Student: The target is a DUF3047 domain-containing protein from Colletotrichum, or possibly one domain of it: MPWSIARLSLLLALVYLCANGQAREVIGYRVTSKGEAEAINERNVPSRSELFDSKTGNQIGNGVHLVSKPGGWMEIPFRPNWHCVFKADKEKLRAATKLWIPSNQWWSKDTDIRQYIRRYGDPDETLRFSYIDKWKKGKTLQMVIPTEMINKNTLDIFAKCFPSKAELMAYENKKVSWLSWKIIGLPS

The starting design is a 90-residue minibinder: MEYSEEGIDKFVDELLEFAKHDPLEYQGKDGRIYSVSKKELKKLLKENEEEFKEASKKVDERLEKEGLTRLENHQIALLIAKEFLRRVKK

The two are predicted to dock like this:
Amino acid sequence: MPWSIARLSLLLALVYLCANGQAREVIGYRVTSKGEAEAINERNVPSRSELFDSKTGNQIGNGVHLVSKPGGWMEIPFRPNWHCVFKADKEKLRAATKLWIPSNQWWSKDTDIRQYIRRYGDPDETLRFSYIDKWKKGKTLQMVIPTEMINKNTLDIFAKCFPSKAELMAYENKKVSWLSWKIIGLPS
Amino acid sequence: MEYSEEGIDKFVDELLEFAKHDPLEYQGKDGRIYSVSKKELKKLLKENEEEFKEASKKVDERLEKEGLTRLENHQIALLIAKEFLRRVKK
């Protein structure tokens, strides 16, 4: 009897560990500077300084901006353009509140967008989605992970960056279908 | 990315997708605020490749001095475009 229980407990622990070791999924991609890419690659965990937030005109507020496919936005001529993939823990991603930010909130101060989000969840733990403003019919979508959510690593993110699109795509090429996710509101 | 007609068109189109304002505003050498249309920006970039390289260098120097080398590409691109415009216009 105790031997059988110990075996079951060990088997459950091994299954749990294996599932957790493979329990991430791609959530998005980022084209960024060499400085950010190198910082990410040190520990494979992103971070975001609030100083960067003060320097941005952010359409849907403060945080780390992702797109849904490799080679998305945006490259700059004559510069290193690093390509990153972000993967989140499946269970933590599933548990996170996700919200479409309507166009009447776009380009508002982060404090105003946070107030809108409070109707639905904690602004520091809610993923934000929208079309990119001038590309609504162009189908480019964005996801913003709030600065606090990044720095607390609420999603247990693994991120990895490559010096070229081709190298990123050799590592990971999955397009993320955010429109199929359970996101509160209507795509806008 | 190449500094070709297609590369410049793509760069400007993507840059202005993140811009709050269209036309793009920039501060000239005299300190005044000026604006430029998408069409004019593309033309200026196509005609002034060396000034774009110099603007990019200047922005890098500024970012290093200010401790902002980890800015996002669209933020860096806006800074470069504005510095470029300051250099090629009055």

Where do they meet?

Tutor: The site includes the target's R30 to E36, S47 to F52, W73 to N81 and I132 to K136. Structures and outcomes alike are computed, not measured, with each effect resting on a predicted interface score. Each design is compared with the incumbent, the best so far.

Student: Binder S56, in helix 3, hydrogen-bonds to target R79. What does S56W do?

Tutor: It is probably inferior by the score. Tryptophan packs against target F78 and R79, but helix 1 loses some contact with target W73, so the bulk may shift the binder.

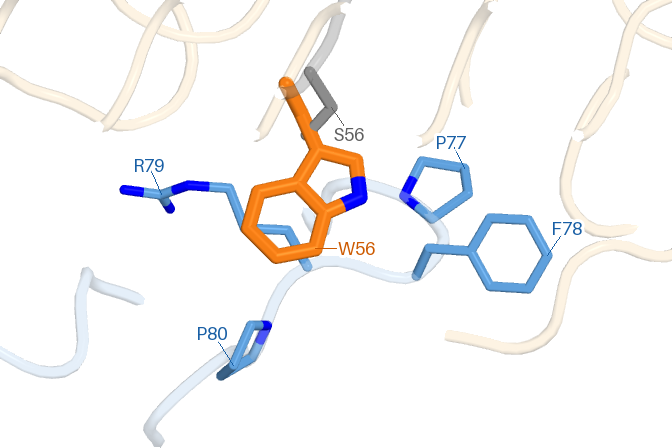
S56W beside target F78 and R79, with the old side chain gray, the new one orange and target residues blue. Dashes in these pictures mark polar contacts in a single prediction; a bond that most other predictions lack is treated as absent in the text.

Student: What about M1R, L15A and E49D together? M1 rests on target E75 and P77, L15 grazes M74, and E49 lies against F78.

Tutor: Computed binding goes down. R1 only brushes the target, A15 still grazes M74, and D49 has no stable contact. Lost packing may be responsible, though no single change can be blamed.

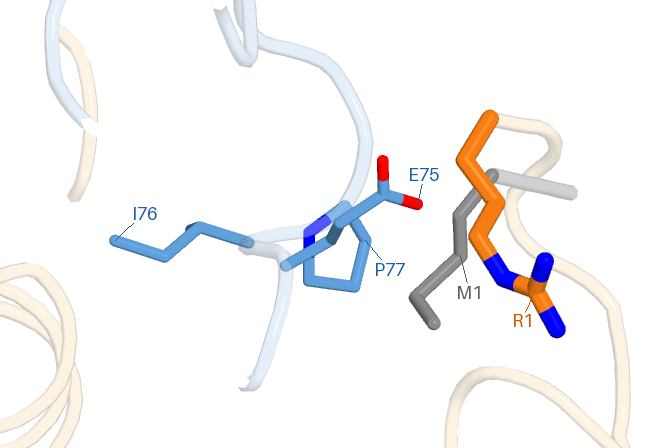
M1R near target E75, I76 and P77.

Student: N73, in helix 4, touches target T32 and I76 and hydrogen-bonds to N81 and the backbones of S33 and M74. How does N73I fare?

Tutor: It brings a large predicted loss, and the binder can no longer be placed reliably. Isoleucine's side chain cannot form hydrogen bonds, which likely leaves those polar groups unsatisfied.

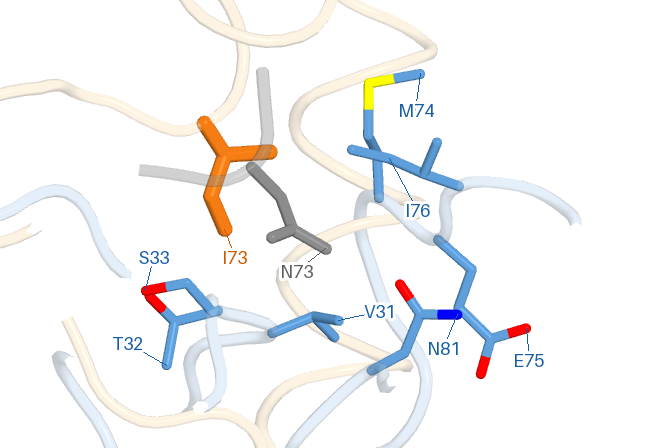
N73I, overlaid on the earlier pose, near target T32, S33, M74 and N81.

Student: Binder F52, in helix 3, sits against target P77 and F78. What happens with F52W?

Tutor: This is predicted to strengthen binding and becomes the incumbent. Tryptophan keeps that packing and adds a hydrogen bond to the P77 backbone. Its ring NH, which phenylalanine lacks, plausibly explains the gain.

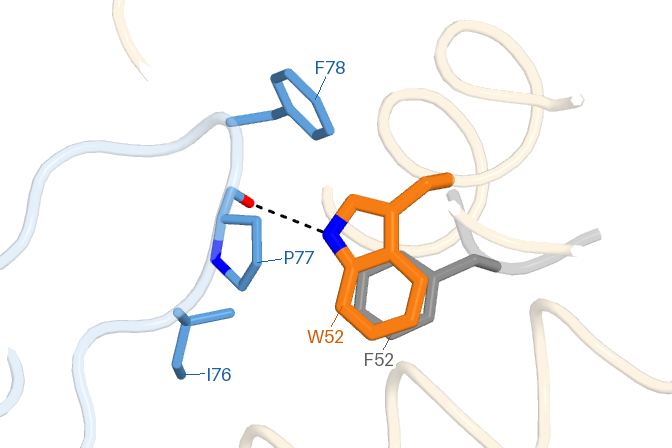
F52W beside target P77 and F78.

Student: How about T69I with R70D, in the loop before helix 4? T69's backbone bonds to target S33, while R70 touches target E36, A39 and F52 and hydrogen-bonds to S47.

Tutor: The pair is superior by the score and is carried forward. I69 keeps the backbone bond and adds packing on target G35. D70 forms a salt bridge with target R48 and a hydrogen bond to the S49 backbone. Both the added packing and the complementary charge could contribute.

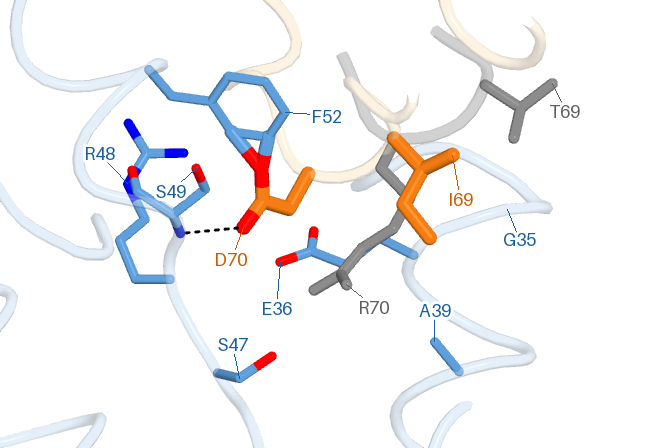
T69I and R70D among target G35, E36, R48 and S49.

Student: Binder I8 and E49 touch target F78, and I80 meets target I76 and R79. What do I8M, E49Y and I80Q give?

Tutor: Computed binding falls sharply. Y49 stays on F78, but M8 has no lasting contact and Q80 only skims target I76. Thinner hydrophobic packing is a plausible cause, although the effects cannot be separated.

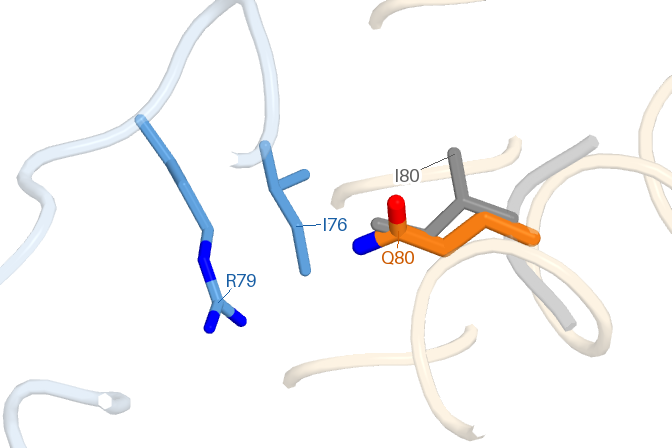
I80Q near target I76 and R79.

Student: And E17D, A19L and N73Q? E17 touches target W135, A19 has no regular partner, and N73 bonds to N81 and the M74 backbone.

Tutor: They give a predicted gain and form the new incumbent. Q73 preserves both hydrogen bonds and also reaches target V31 and W73. D17 only grazes K134, L19 makes no stable contact, and binder E14 gains a salt bridge with target K136. The longer amide may fill its site better, but the credit belongs to the set.

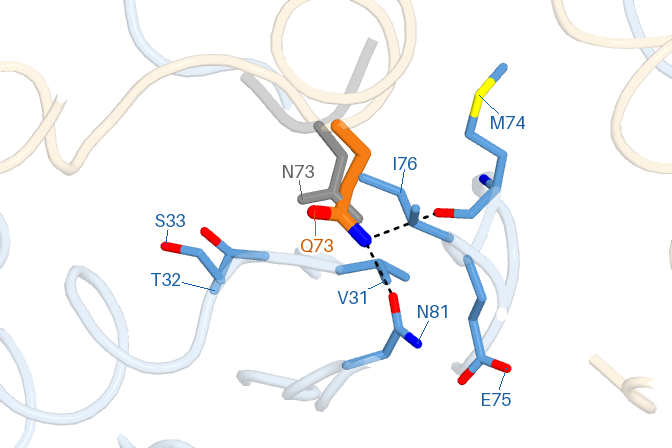
N73Q among target V31, T32, M74 and N81.

Student: F18, in helix 1, nestles against target W73, W107 and I132. What does F18K do?

Tutor: It is predicted to diminish binding. Lysine still touches W73 and I132 but loses W107, and its charge probably suits this hydrophobic patch poorly.

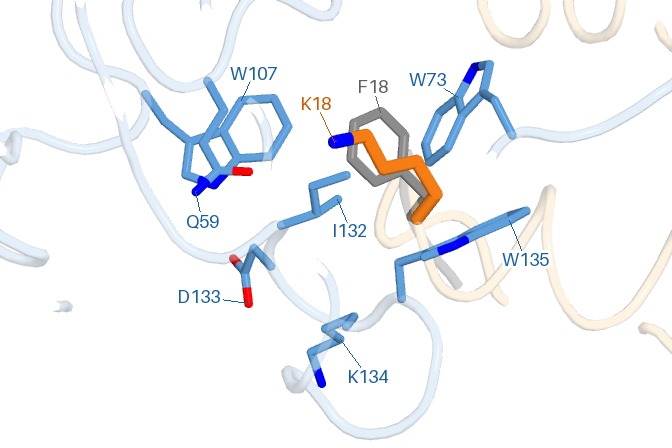
F18K near target W73, W107 and I132.

Student: I69 has its backbone bond to target S33 and now contacts G35 and E36. What if I69T restores the threonine?

Tutor: The design is far inferior by the score, with no dependable binding arrangement. That suggests isoleucine's larger nonpolar surface matters in this incumbent, though the starting design does dock with threonine there.

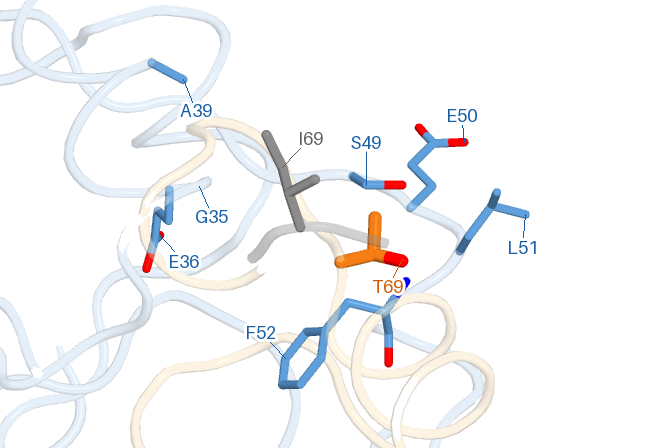
I69T, overlaid on the earlier pose, near target G35 and E36.

Student: What about E49D with E72S? E49 lies on target F78, while E72, in the loop, forms salt bridges with R30 and R48 and a hydrogen bond to H65.

Tutor: They are predicted to weaken binding greatly. D49 still touches F78, but S72 merely brushes target F52. Short, neutral serine cannot replace those salt bridges, making it the likelier cause, although it is not tested alone.

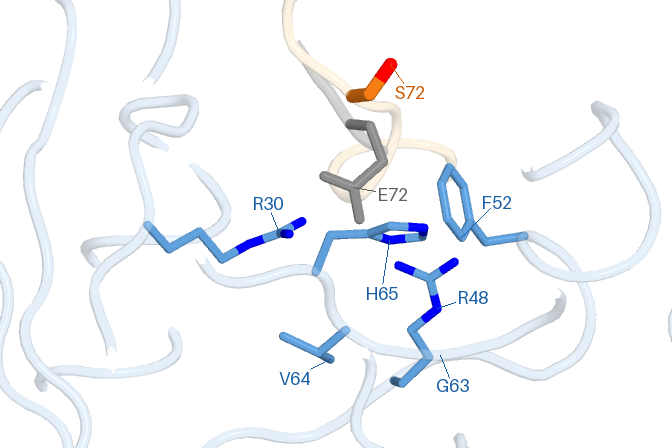
E72S near target R30, R48 and H65.

Student: Binder F11 rests on target I76 and P77, and L71 lightly touches target R30, T32, F52 and K55. How do F11M and L71N fare?

Tutor: Computed binding drops steeply. M11 keeps only P77, and N71 leans on target F52. Losing the aromatic ring could loosen the packing, but the polar replacement for leucine may also matter.

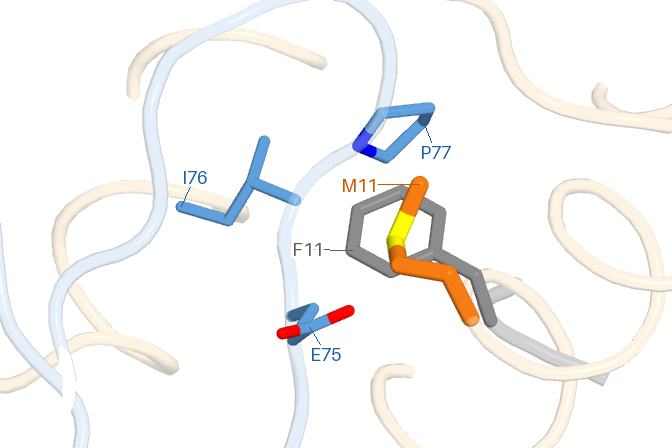
F11M beside target I76 and P77.

Student: Q73 packs among target V31, T32, W73 and I76, bonding to N81 and the M74 backbone. What does Q73F give?

Tutor: A large predicted loss. The ring touches target V31, T32, E75, I76 and N81, yet both hydrogen bonds disappear. Together with N73I, this suggests that nonpolar contact cannot substitute for an amide here.

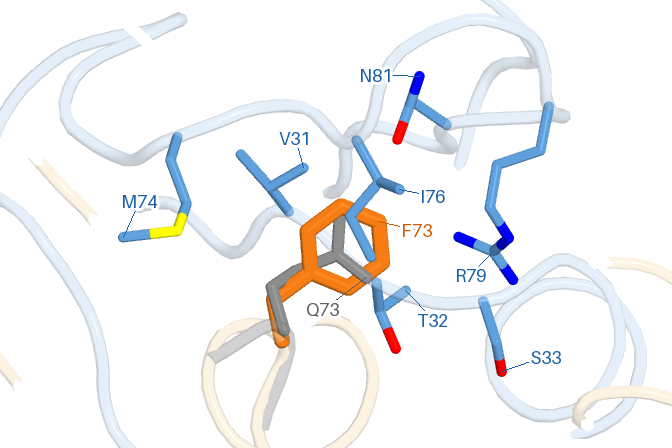
Q73F among target V31, T32, M74 and N81.

Student: What about E14M, E72S and I80K? E14 touches target W135 and pairs with K136, E72 engages R30, R48 and H65, and I80 meets target I76 and R79.

Tutor: This design is far inferior by the score, and its placement is uncertain. Removing the acids forfeits their salt bridges, and lysine could be repelled by R79. Both designs containing E72S fare badly, which implicates it without isolating it.

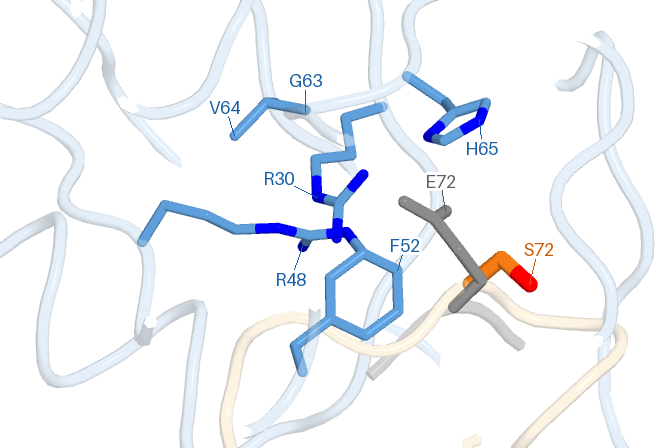
E72S, overlaid on the earlier pose, near target R30, R48 and H65.

Student: A77, in helix 4, contacts target I76. What happens with A77I?

Tutor: It is predicted to diminish binding considerably. Isoleucine adds contact with target M74, but binder F11 loses target I76 and binder I80 loses R79. The branched side chain seems to wedge its neighbors away.

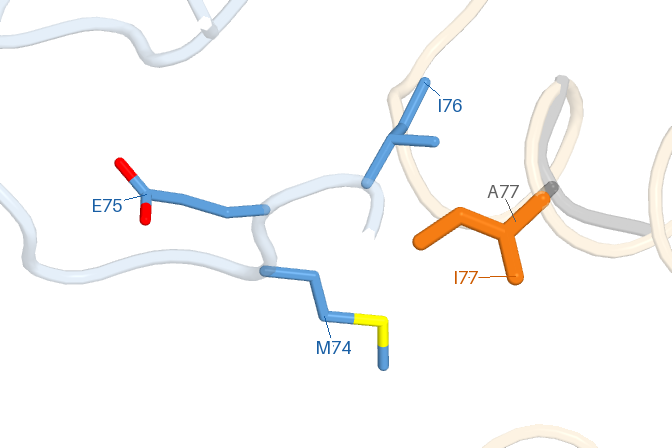
A77I beside target M74 and I76.

Student: S56 still hydrogen-bonds to target R79. How about S56A?

Tutor: Computed binding is about the same, so the incumbent stays. Alanine rests against R79, and binder Q73 picks up a hydrogen bond to that arginine. The serine hydroxyl appears dispensable; given S56W, small size may matter more.

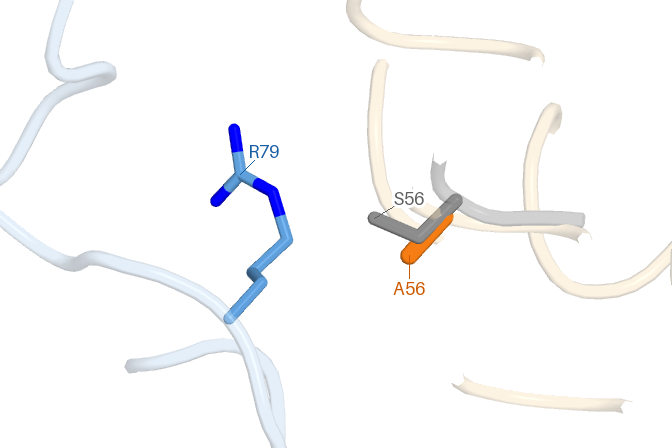
S56A beside target R79.

Student: And F18V, E49K and L68A? F18 touches target W73, W107 and I132, E49 touches F78, and L68 touches L51.

Tutor: The design is roughly level by the score and is not kept. V18 contacts target W73, M74 and W135, K49 stays on F78, and A68 meets target F52. Valine may suit this patch better than lysine because it is nonpolar, though the three effects could offset one another.

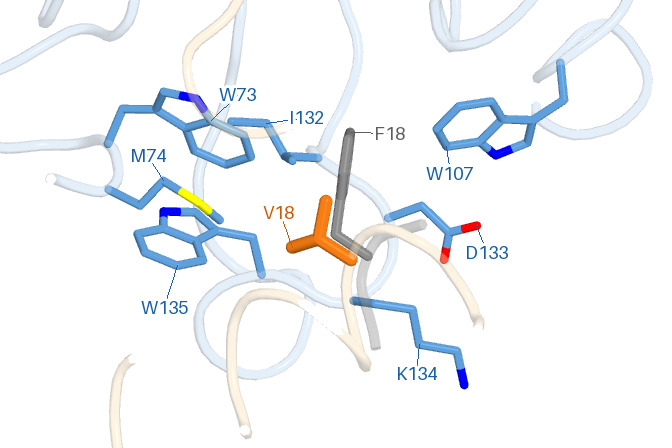
F18V near target W73, M74 and W135.

Student: Y3, near the binder's N-terminus, lies on target P77 and F78 and hydrogen-bonds to N81 and the I76 backbone. What does Y3E do?

Tutor: There is little predicted change, and the incumbent remains. Glutamate keeps contact with P77 and F78 and bonds to the F78 backbone instead, perhaps compensating for the lost bonds.

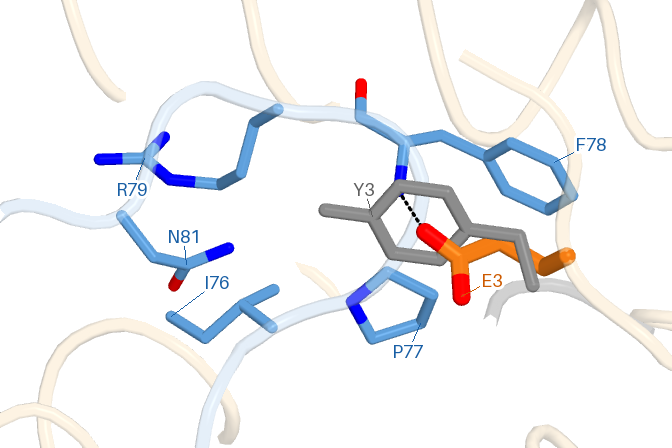
Y3E near target I76, P77, F78 and N81.

Student: Which design is best overall?

Tutor: The one carrying E17D, A19L, F52W, T69I, R70D and N73Q. It is far superior to the start by the score, and its interface is confidently predicted: MEYSEEGIDKFVDELLDFLKHDPLEYQGKDGRIYSVSKKELKKLLKENEEEWKEASKKVDERLEKEGLIDLEQHQIALLIAKEFLRRVKK

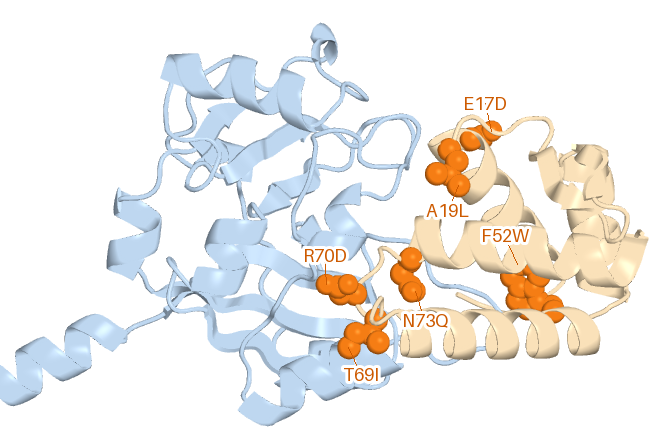
The final complex, with the target pale blue, the binder pale orange and side chains differing from the start as orange spheres.

Student: So what does this target want from a binder?

Tutor: The predictions favor an amide at binder position 73 that bonds to target N81 and the M74 backbone, tryptophan at 52 against target P77 and F78, and isoleucine at 69 over G35 and E36. Small residues suit binder positions 56 and 77, and a nonpolar one suits 18.

Less certainly, because these changes come in groups, they favor acids at 70 and 72 facing target R48 and R30, and hydrophobic residues at 8, 11 and 80 along target I76 to R79. Position 3 tolerates either tyrosine or glutamate.

They argue against hydrophobic replacements at 73, threonine at 69, lysine at 18, bulk at 77 and probably at 56, and probably removing the acid at 72.